# Shaping a nanobody for a cation efflux protein domain

The target is a protein from Bacillota that contains a cation efflux protein cytoplasmic domain; the sequence here may be just one domain of it.

Target sequence: MDPIITDDEEVNRLKKMTEEIVTNIDQRFTIHDFRIVKGETHTNLIFDVVVPAELDVPATKLIHRIEKAIKAEDPNYYPVITVDKNYVSTCINETI

The binder is a 125-residue nanobody, starting from: EVQLVESGGGLVEAGGSLRLSCVASGLIDLILYEAWFRQVPGQEREFVSHINQITKNTYYADSVKGRFTISRDNAKNAMYLQMNELKPDDTAVYYCAALDLLSIRRRGGLAFDFWGQGTQVTVSS

Structure prediction before any mutation:
Amino acid sequence: MDPIITDDEEVNRLKKMTEEIVTNIDQRFTIHDFRIVKGETHTNLIFDVVVPAELDVPATKLIHRIEKAIKAEDPNYYPVITVDKNYVSTCINETI
Amino acid sequence: EVQLVESGGGLVEAGGSLRLSCVASGLIDLILYEAWFRQVPGQEREFVSHINQITKNTYYADSVKGRFTISRDNAKNAMYLQMNELKPDDTAVYYCAALDLLSIRRRGGLAFDFWGQGTQVTVSS
């Protein structure tokens, strides 16, 4: 196994951890564009959370809950979160 | 650490209404679900209703659907249970409960970790 595979394993582990945190809030929530930036003592977890457009979810409250949950796993994790709305289901009914 | 304090219980005639309150304090930043349970002495604690703080989704036991409404006031950090059309069978100690996001991840499911002291509701016939 080379070092690139080992880094991919860590990214996949952290992505899975983050997906579990997010889906525990609501099973319809997903993440995408997940990546990490590792420093000497800190690891940034950078990702978007996609929520259904029909839910009136306050983005700031959602971000705060996810940040606190990630920090509780390891205080060296520094999440950088963007909340996006999924409008696709609202717009694709023309095909039936 | 989360502390929960219930209030609003009392004696009411059948067909009447009561509103229960639950105020949460402490390390509340990760609370995801808040719920009401009730218990008659000598019986198992019964689920009544819960609310998801993020999505505002609500769920009710069949025995209370259409009569009870759970709600939340974020400014006061308070949860409410509006109980209408009360029946003698609703007589119980009512508990508020809370479950944080970490406990869901650690254990799976909705096994609530934080509980209030309970408030008595008595419905006379």
């Amino acid at each position: 196994m080379d070092p690139i595979i080992t880094d991919d394993e860590e990214v996949n582990r952290l992505k899975k951890m983050t997906e579990e945190i997010v889906t525990n809030i609501d099973q319809r929530f997903t993440i995408h564009d997940f990546r990490i930036v590792k420093g000497e003592t800190h690891t940034n977890l950078i990702f978007d959370v996609v929520v259904p457009a029909e839910l009136d979810v306050p983005a700031t409250k959602l971000i705060h809950r996810i940040e606190k949950a990630i920090k509780a796993e390891d205080p060296n994790y520094y999440p950088v979160i963007t909340v996006d709305k999924n409008y696709v289901s609202t717009c694709i009914n023309e095909t039936i | 650490e989360v502390q929960l304090v219930e209030s609003g219980g009392g004696l009411v005639e059948a067909g009447g209404s009561l509103r229960l309150s639950c105020v949460a304090s402490g390390l509340i930043d990760l609370i995801l679900y808040e719920a009401w349970f009730r218990q008659v002495p000598g019986q198992e604690r019964e689920f009544v209703s819960h609310i998801n703080q993020i999505t505002k989704n609500t769920y009710y036991a069949d025995s209370v659907k259409g009569r009870f409404t759970i709600s939340r006031d974020n400014a006061k950090n308070a949860m409410y249970l509006q109980m209408n059309e009360l029946k003698p069978d609703d007589t119980a100690v009512y508990y508020c409960a809370a479950l944080d996001l970490l406990s869901i991840r650690r254990r799976g499911g909705l096994a609530f970790d934080f509980w209030g002291q309970g408030t008595q509701v008595t419905v006379s016939s």

The target's site takes in two helical stretches, Met17 to Ile25 and Lys61 to Glu73, and loop residues around Asp26 and Leu55. Numbering is sequential along each chain and follows no antibody scheme. All structures and outcomes here come from computation, not from laboratory measurement. Each candidate makes substitutions in the running best, initially the starting design, and is compared with it.

## 1. Arg105Glu

Problem: The binder's Arg105, in CDR3, lies against the target's Met17 and forms salt bridges with its Glu20 and Glu73. What does reversing the charge do?

Solution: The modelled interaction gets weaker, and the starting design stays. No reliable placement emerges, but the two target glutamates would probably repel a third.

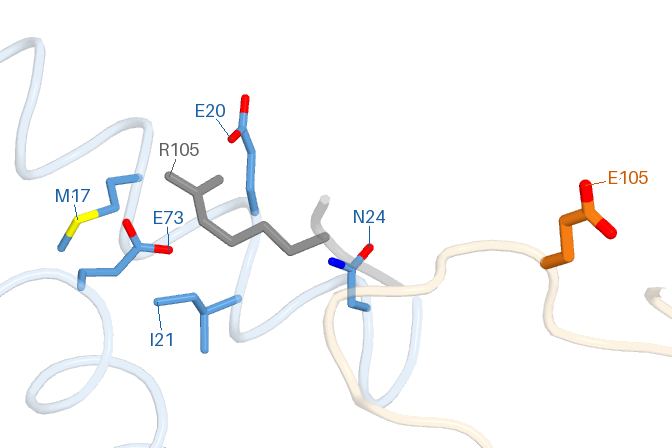
Arg105Glu laid onto the earlier pose, with the old side chain gray, the new one orange and target residues, including Met17, Glu20 and Glu73, blue. In every panel, a dashed line is a polar contact in that particular model; the discussion ignores those that don't recur across predictions.

## 2. Asp29Glu and Leu32Val

Problem: In CDR1, Asp29 touches the target's His64 and Lys68 and makes a backbone hydrogen bond to its Arg65, while Leu32 meets target Ile25. What if one lengthens and the other shortens?

Solution: This candidate is a poorer predicted binder and is dropped. Its position is uncertain. Valine may fall short of Ile25, but either substitution could be responsible.

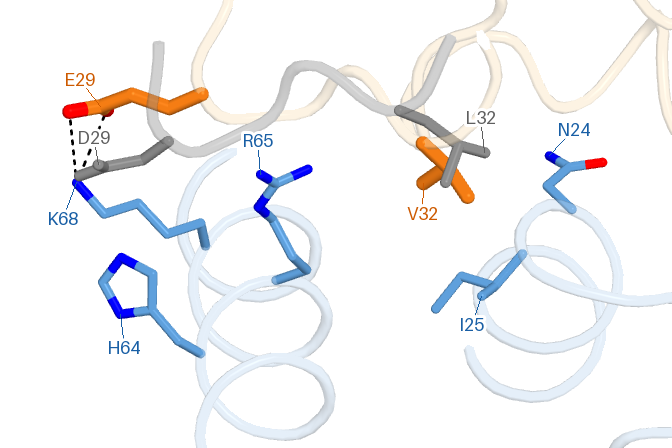
Asp29Glu and Leu32Val near target Ile25, His64, Arg65 and Lys68.

## 3. Arg105Tyr and Ala111Thr

Problem: Arg105 pairs with the target's Glu20 and Glu73, while Ala111, also in CDR3, has no lasting contact. How do tyrosine and threonine compare?

Solution: The modelled interaction gets far stronger, making this the running best. Tyr105 lies against target Met17, Glu20, Ile21 and Glu73, and the binder's Arg106 now pairs with Glu73. The ring plausibly covers nonpolar surface while its neighbour supplies the charge. Thr111 stays clear of the target, though its share cannot be separated.

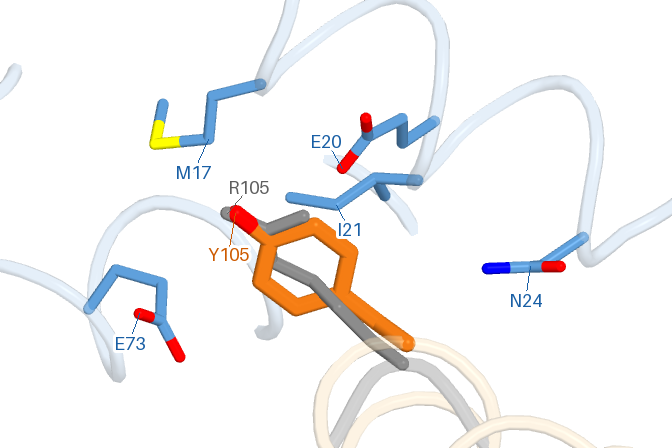
Arg105Tyr beside target Met17, Glu20, Ile21 and Glu73.

## 4. Ile31Gln

Problem: Ile31 in CDR1 makes a backbone hydrogen bond to target Arg65. Does it matter if its side chain turns polar?

Solution: Predicted binding is far weaker, with no dependable pose, and the substitution is discarded. The backbone contact does not explain this; a hydrophobic side chain may help hold the loop in shape.

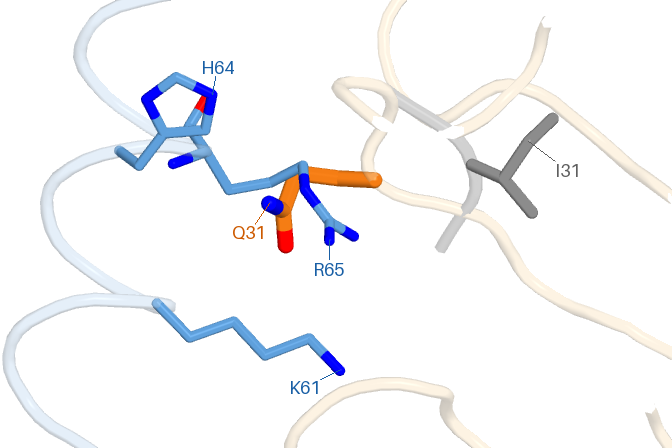
Ile31Gln laid onto the earlier pose near target Lys61, His64 and Arg65.

## 5. Asn57His and Leu110Phe

Problem: Asn57 in CDR2 only grazes the target's Asp26, Arg28 and Leu55, and Leu110 in CDR3 has no regular partner. What do rings bring here?

Solution: The modelled interaction is essentially unchanged, so the running best stands. Neither new residue keeps hold of the target, which probably explains the indifference.

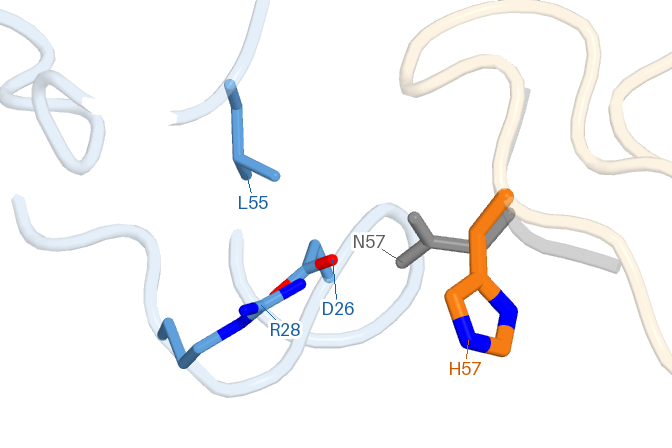
Asn57His near target Asp26, Arg28 and Leu55.

## 6. Leu101Arg and Arg106Pro

Problem: In CDR3, Leu101 rests against the target's Asn24, Ile25 and Ala69, and Arg106 pairs with its Glu73. What follows from arginine and proline?

Solution: The result is a far poorer predicted binder, which cannot be placed with confidence and is set aside. Arginine brings charge to a largely nonpolar patch, while proline removes a salt bridge and restricts the backbone. Either could do the damage.

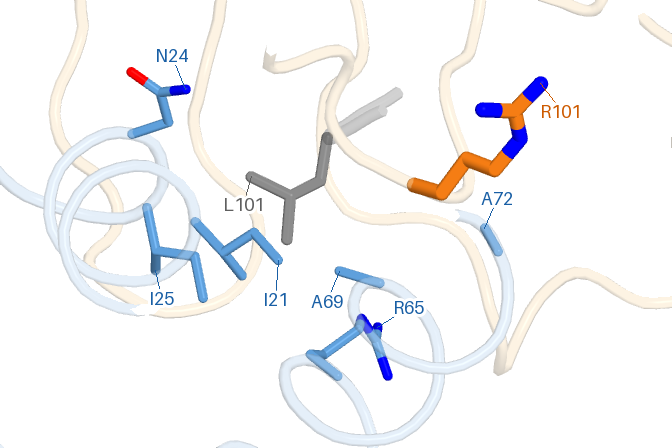
Leu101Arg among target Ile21, Asn24, Ile25, Arg65 and Ala69.

## 7. Thr55Ile

Problem: Thr55 in CDR2 sits against the target's Asp26 and Phe29. What changes with a more hydrophobic side chain?

Solution: Predicted binding holds about level, and threonine stays. Isoleucine touches the same residues, suggesting that the hydroxyl is dispensable and the extra carbon adds little.

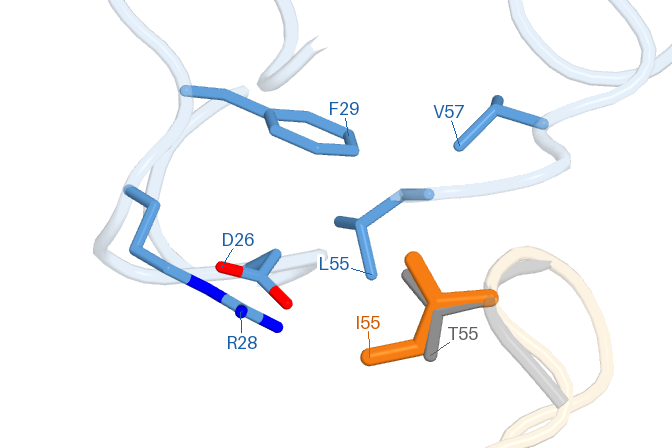
Thr55Ile beside target Asp26 and Phe29.

## 8. Leu30Tyr and Tyr105Arg

Problem: Leu30 in CDR1 contacts target Lys68 and Ala69, and Tyr105 covers target Met17, Glu20, Ile21 and Glu73. What happens with a ring at 30 and arginine back at 105?

Solution: The modelled interaction gets much weaker, and neither is kept. Tyr30 touches only Lys68. Arg105 regains its salt bridges, but the binder's Arg106 loses its own to Glu73. Both positions may contribute, and restored charge pairing evidently does not rescue the combination.

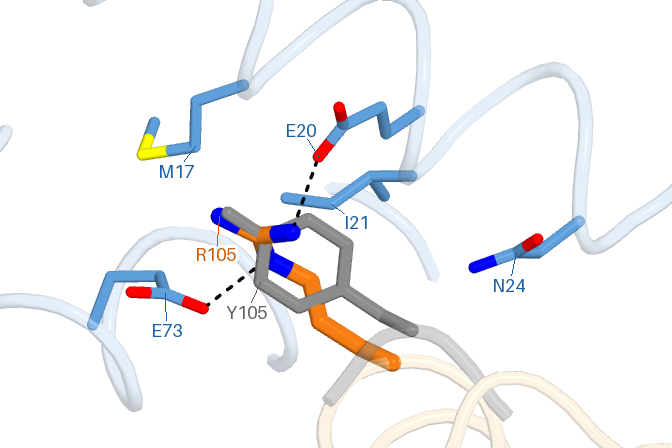
Tyr105Arg beside target Met17, Glu20, Ile21 and Glu73.

## 9. Asp29Ile and Tyr105Leu

Problem: Asp29 now forms a salt bridge with target Lys68, besides its backbone bond to Arg65, and Tyr105 spans the target's Met17 to Glu73 patch. How do aliphatic replacements fare?

Solution: They give a far poorer predicted binder with no settled pose, and are rejected. The lost charge, the lost ring or both could account for it.

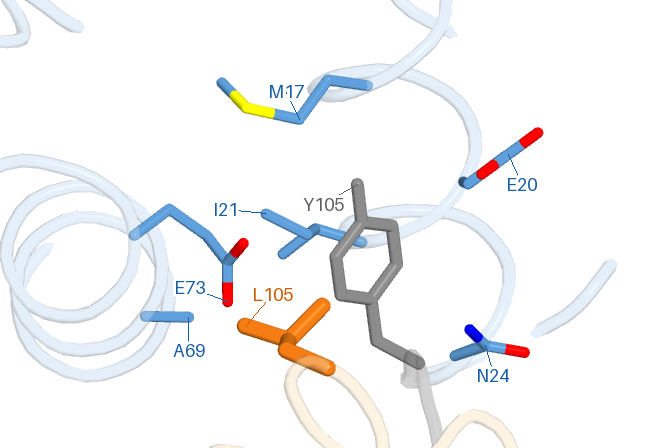
Tyr105Leu laid onto the earlier pose near target Met17, Glu20, Ile21 and Glu73.

## 10. Asn57Asp

Problem: Asn57 brushes the target's Leu55, acidic Asp26 and basic Arg28. What does a negative charge do among them?

Solution: The modelled interaction gets stronger, and this becomes the running best. Asp57 forms a salt bridge with Arg28, apparently outweighing repulsion from nearby Asp26. Histidine offered no such charge. The binder's Leu101 also gains contact with target Arg65.

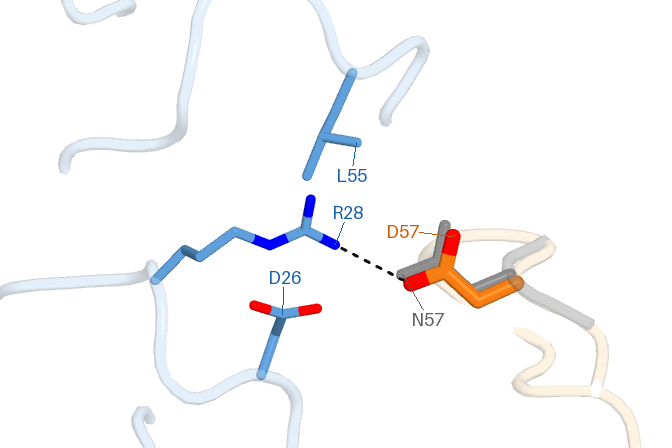
Asn57Asp near target Asp26, Arg28 and Leu55.

## 11. Leu101Met and Arg106Lys

Problem: Leu101 nestles among the target's Ile21, Asn24, Ile25, Arg65 and Ala69, and Arg106 pairs with its Glu73. Are chemically similar residues interchangeable here?

Solution: Predicted binding weakens sharply, so the running best remains. Lys106 keeps the salt bridge, but Met101 retains only Ile25 and Arg65. This hints that leucine's branched shape matters, although methionine is not tested alone.

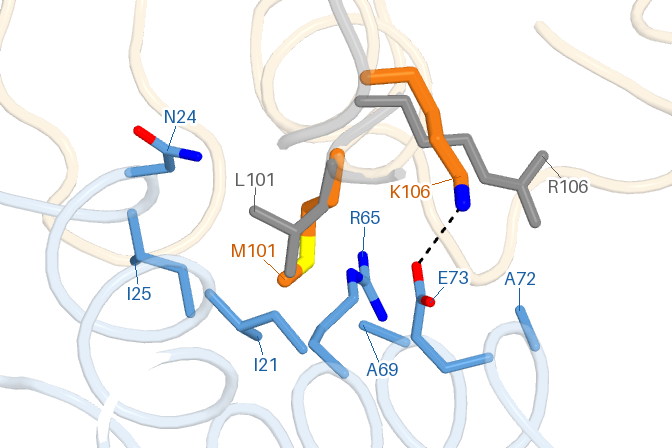
Leu101Met and Arg106Lys near target Ile21, Ile25, Arg65, Ala69 and Glu73.

## 12. Leu30Tyr

Problem: Leu30 leans on the target's Lys68 and Ala69. What does tyrosine do here by itself?

Solution: It makes a poorer predicted binder, and leucine is retained. The ring again misses Ala69, probably fitting this spot less well. Elsewhere, binder Tyr105 loses target Met17, while binder Lys56 gains a salt bridge with target Asp56.

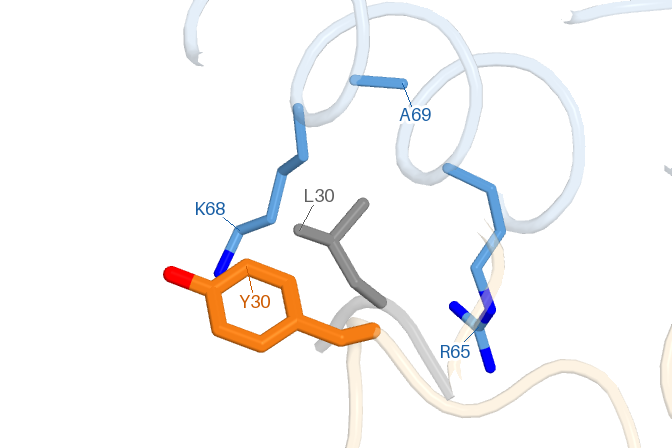
Leu30Tyr beside target Arg65, Lys68 and Ala69.

## 13. Ile104Leu

Problem: Ile104 in CDR3 lies against target Asn24. Does moving its branch point matter?

Solution: The modelled interaction hardly changes, and isoleucine stays. Leucine meets Asn24 too, so either shape seems to serve. Binder Asp29 gains a hydrogen bond to target His64, binder Lys56 pairs with target Asp56, and binder Tyr105 leaves target Met17, with no net benefit.

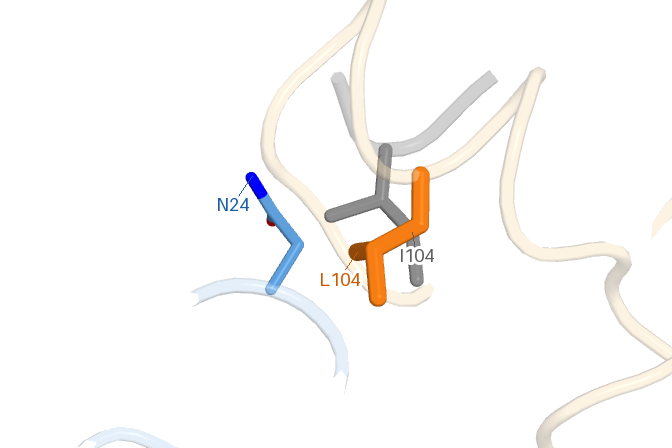
Ile104Leu beside target Asn24.

## 14. Asn52Met and Tyr105Phe

Problem: Asn52 in CDR2 hydrogen-bonds to the backbone of target Ile25, and Tyr105 contacts target Met17, Glu20, Ile21 and Glu73. What if both lose their polar groups?

Solution: This is a much poorer predicted binder, with uncertain placement, and it goes no further. Methionine cannot make asparagine's hydrogen bond, a plausible cause, but the missing tyrosine hydroxyl may also matter.

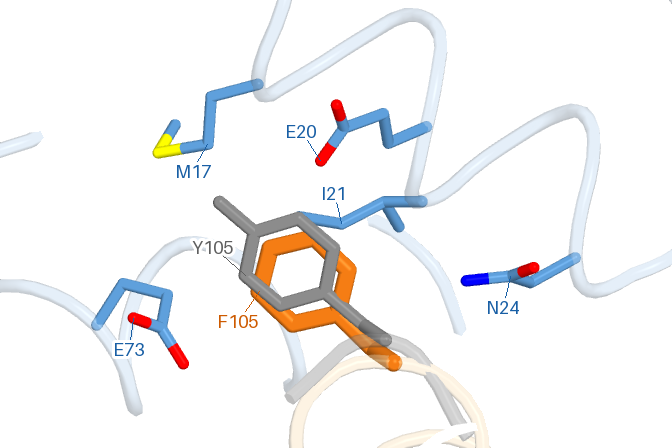
Tyr105Phe near target Met17, Glu20, Ile21 and Glu73.

## 15. Ile31Asp and Leu101Met

Problem: Ile31 bonds through its backbone to target Arg65, and Leu101 fills the patch around target Ile25 and Ala69. How do an acid and a methionine perform?

Solution: The modelled interaction gets far weaker, no trustworthy pose appears, and the running best is unchanged. The result fits both a need for a hydrophobic residue at 31 and a preference for leucine at 101, without distinguishing them.

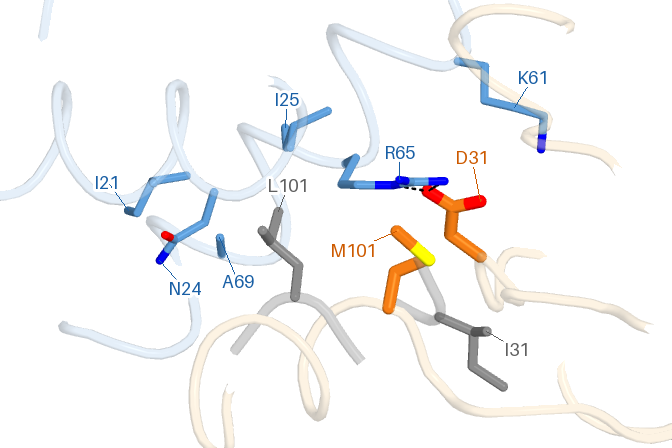
Ile31Asp and Leu101Met laid onto the earlier pose near target Ile21, Ile25, Lys61, Arg65 and Ala69.

## 16. Ile31Leu and Gln53Ile

Problem: Ile31, through its backbone, and Gln53 in CDR2 both hydrogen-bond to target Arg65. What comes of leucine and isoleucine in their places?

Solution: The candidate is a better predicted binder and takes over as the running best. Leu31 keeps the backbone bond, while Ile53 only skims Arg65. In the binder's framework, Asn74 now touches target Lys61 and Arg72 no longer sits close to that like charge, which may offset the lost hydrogen bond. Binder Tyr105 also loses target Met17. Neither substitution can take sole credit.

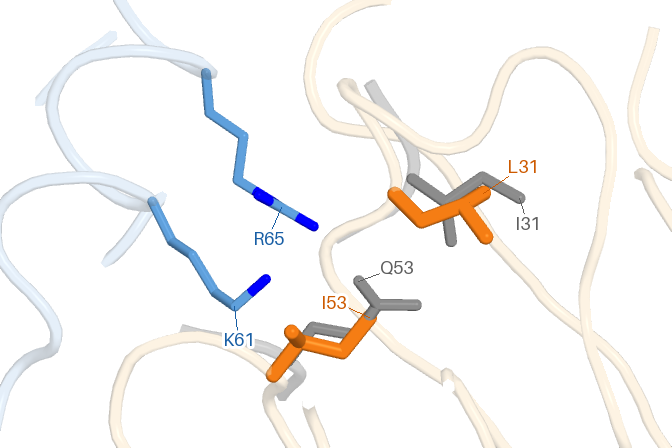
Ile31Leu and Gln53Ile beside target Lys61 and Arg65.

## 17. Ile104Glu

Problem: Ile104 still rests on target Asn24. How does an acidic side chain suit this polar neighbour?

Solution: Predicted binding falls steeply, leaving no convincing pose, so Ile104 remains. Since leucine was tolerated, the position probably favors nonpolar bulk. The target's nearby Glu20 might also repel an acid.

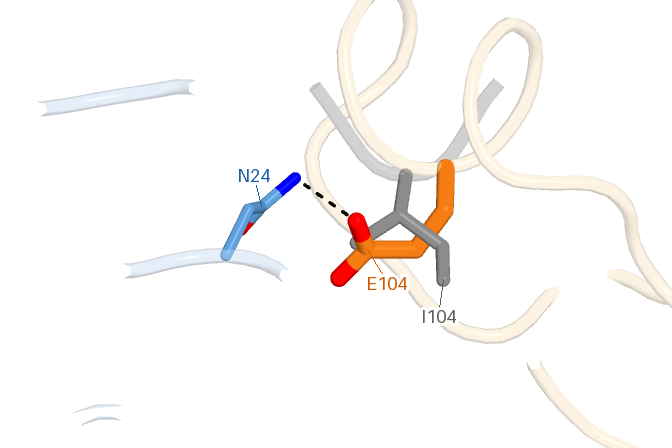
Ile104Glu near target Asn24.

## 18. Leu30Lys and Ile104Ser

Problem: Leu30 contacts target Lys68 and Ala69, and Ile104 contacts target Asn24. What do lysine and serine make of these spots?

Solution: The modelled interaction gets much weaker, and the pair is not adopted. Lys30 merely grazes target Arg65, perhaps repelled by this basic stretch. Ser104 and binder Tyr105 gain hydrogen bonds to Asn24, but Tyr105 loses contact with target Glu73, as binder Asp29 does with target Lys68. The new bonds seemingly cannot repay the lost packing.

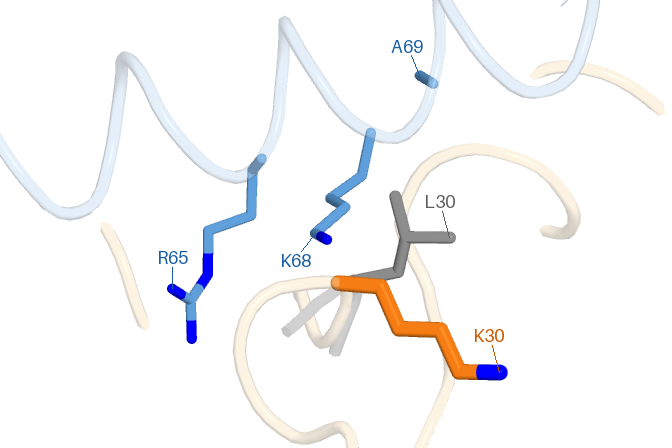
Leu30Lys near target Arg65, Lys68 and Ala69.

## What this target wants from a binder

The overall best is candidate 16, carrying Ile31Leu, Gln53Ile, Asn57Asp, Arg105Tyr and Ala111Thr. It is a far better predicted binder than the starting design, and its interface is modelled with confidence.

Final sequence: EVQLVESGGGLVEAGGSLRLSCVASGLIDLLLYEAWFRQVPGQEREFVSHINIITKDTYYADSVKGRFTISRDNAKNAMYLQMNELKPDDTAVYYCAALDLLSIYRRGGLTFDFWGQGTQVTVSS

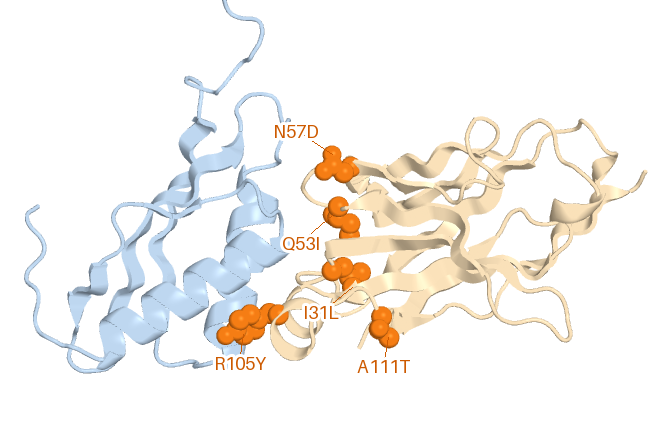
The whole final complex, with the target pale blue, the binder pale orange and side chains that differ from the start as orange spheres.

The predictions favor a hydrophobic centre around the target's Ile25, supplied by the binder's Leu32, Ile54 and Leu101, with Leu102 alongside on target Ala72 and Glu73. Binder Asn52 adds a hydrogen bond to the Ile25 backbone. They also favor leucine at binder position 30, against target Lys68 and Ala69, and leucine or isoleucine at 31 and 104. Tyrosine is the best-supported choice at 105, against target Glu20, Ile21 and Glu73, though it is never tested in isolation.

Charges appear most useful around this centre: binder Asp57 facing target Arg28, binder Arg106 facing target Glu73, and possibly binder Asp29 near target Lys68. Binder positions 55 and 110 seem tolerant of the changes tried.

The predictions argue against tyrosine at 30, glutamine at 31 and acids at 104 or 105. On weaker evidence from paired substitutions, they also discourage replacing Asn52 or Leu101, or giving up hydrophobic packing for extra hydrogen bonds.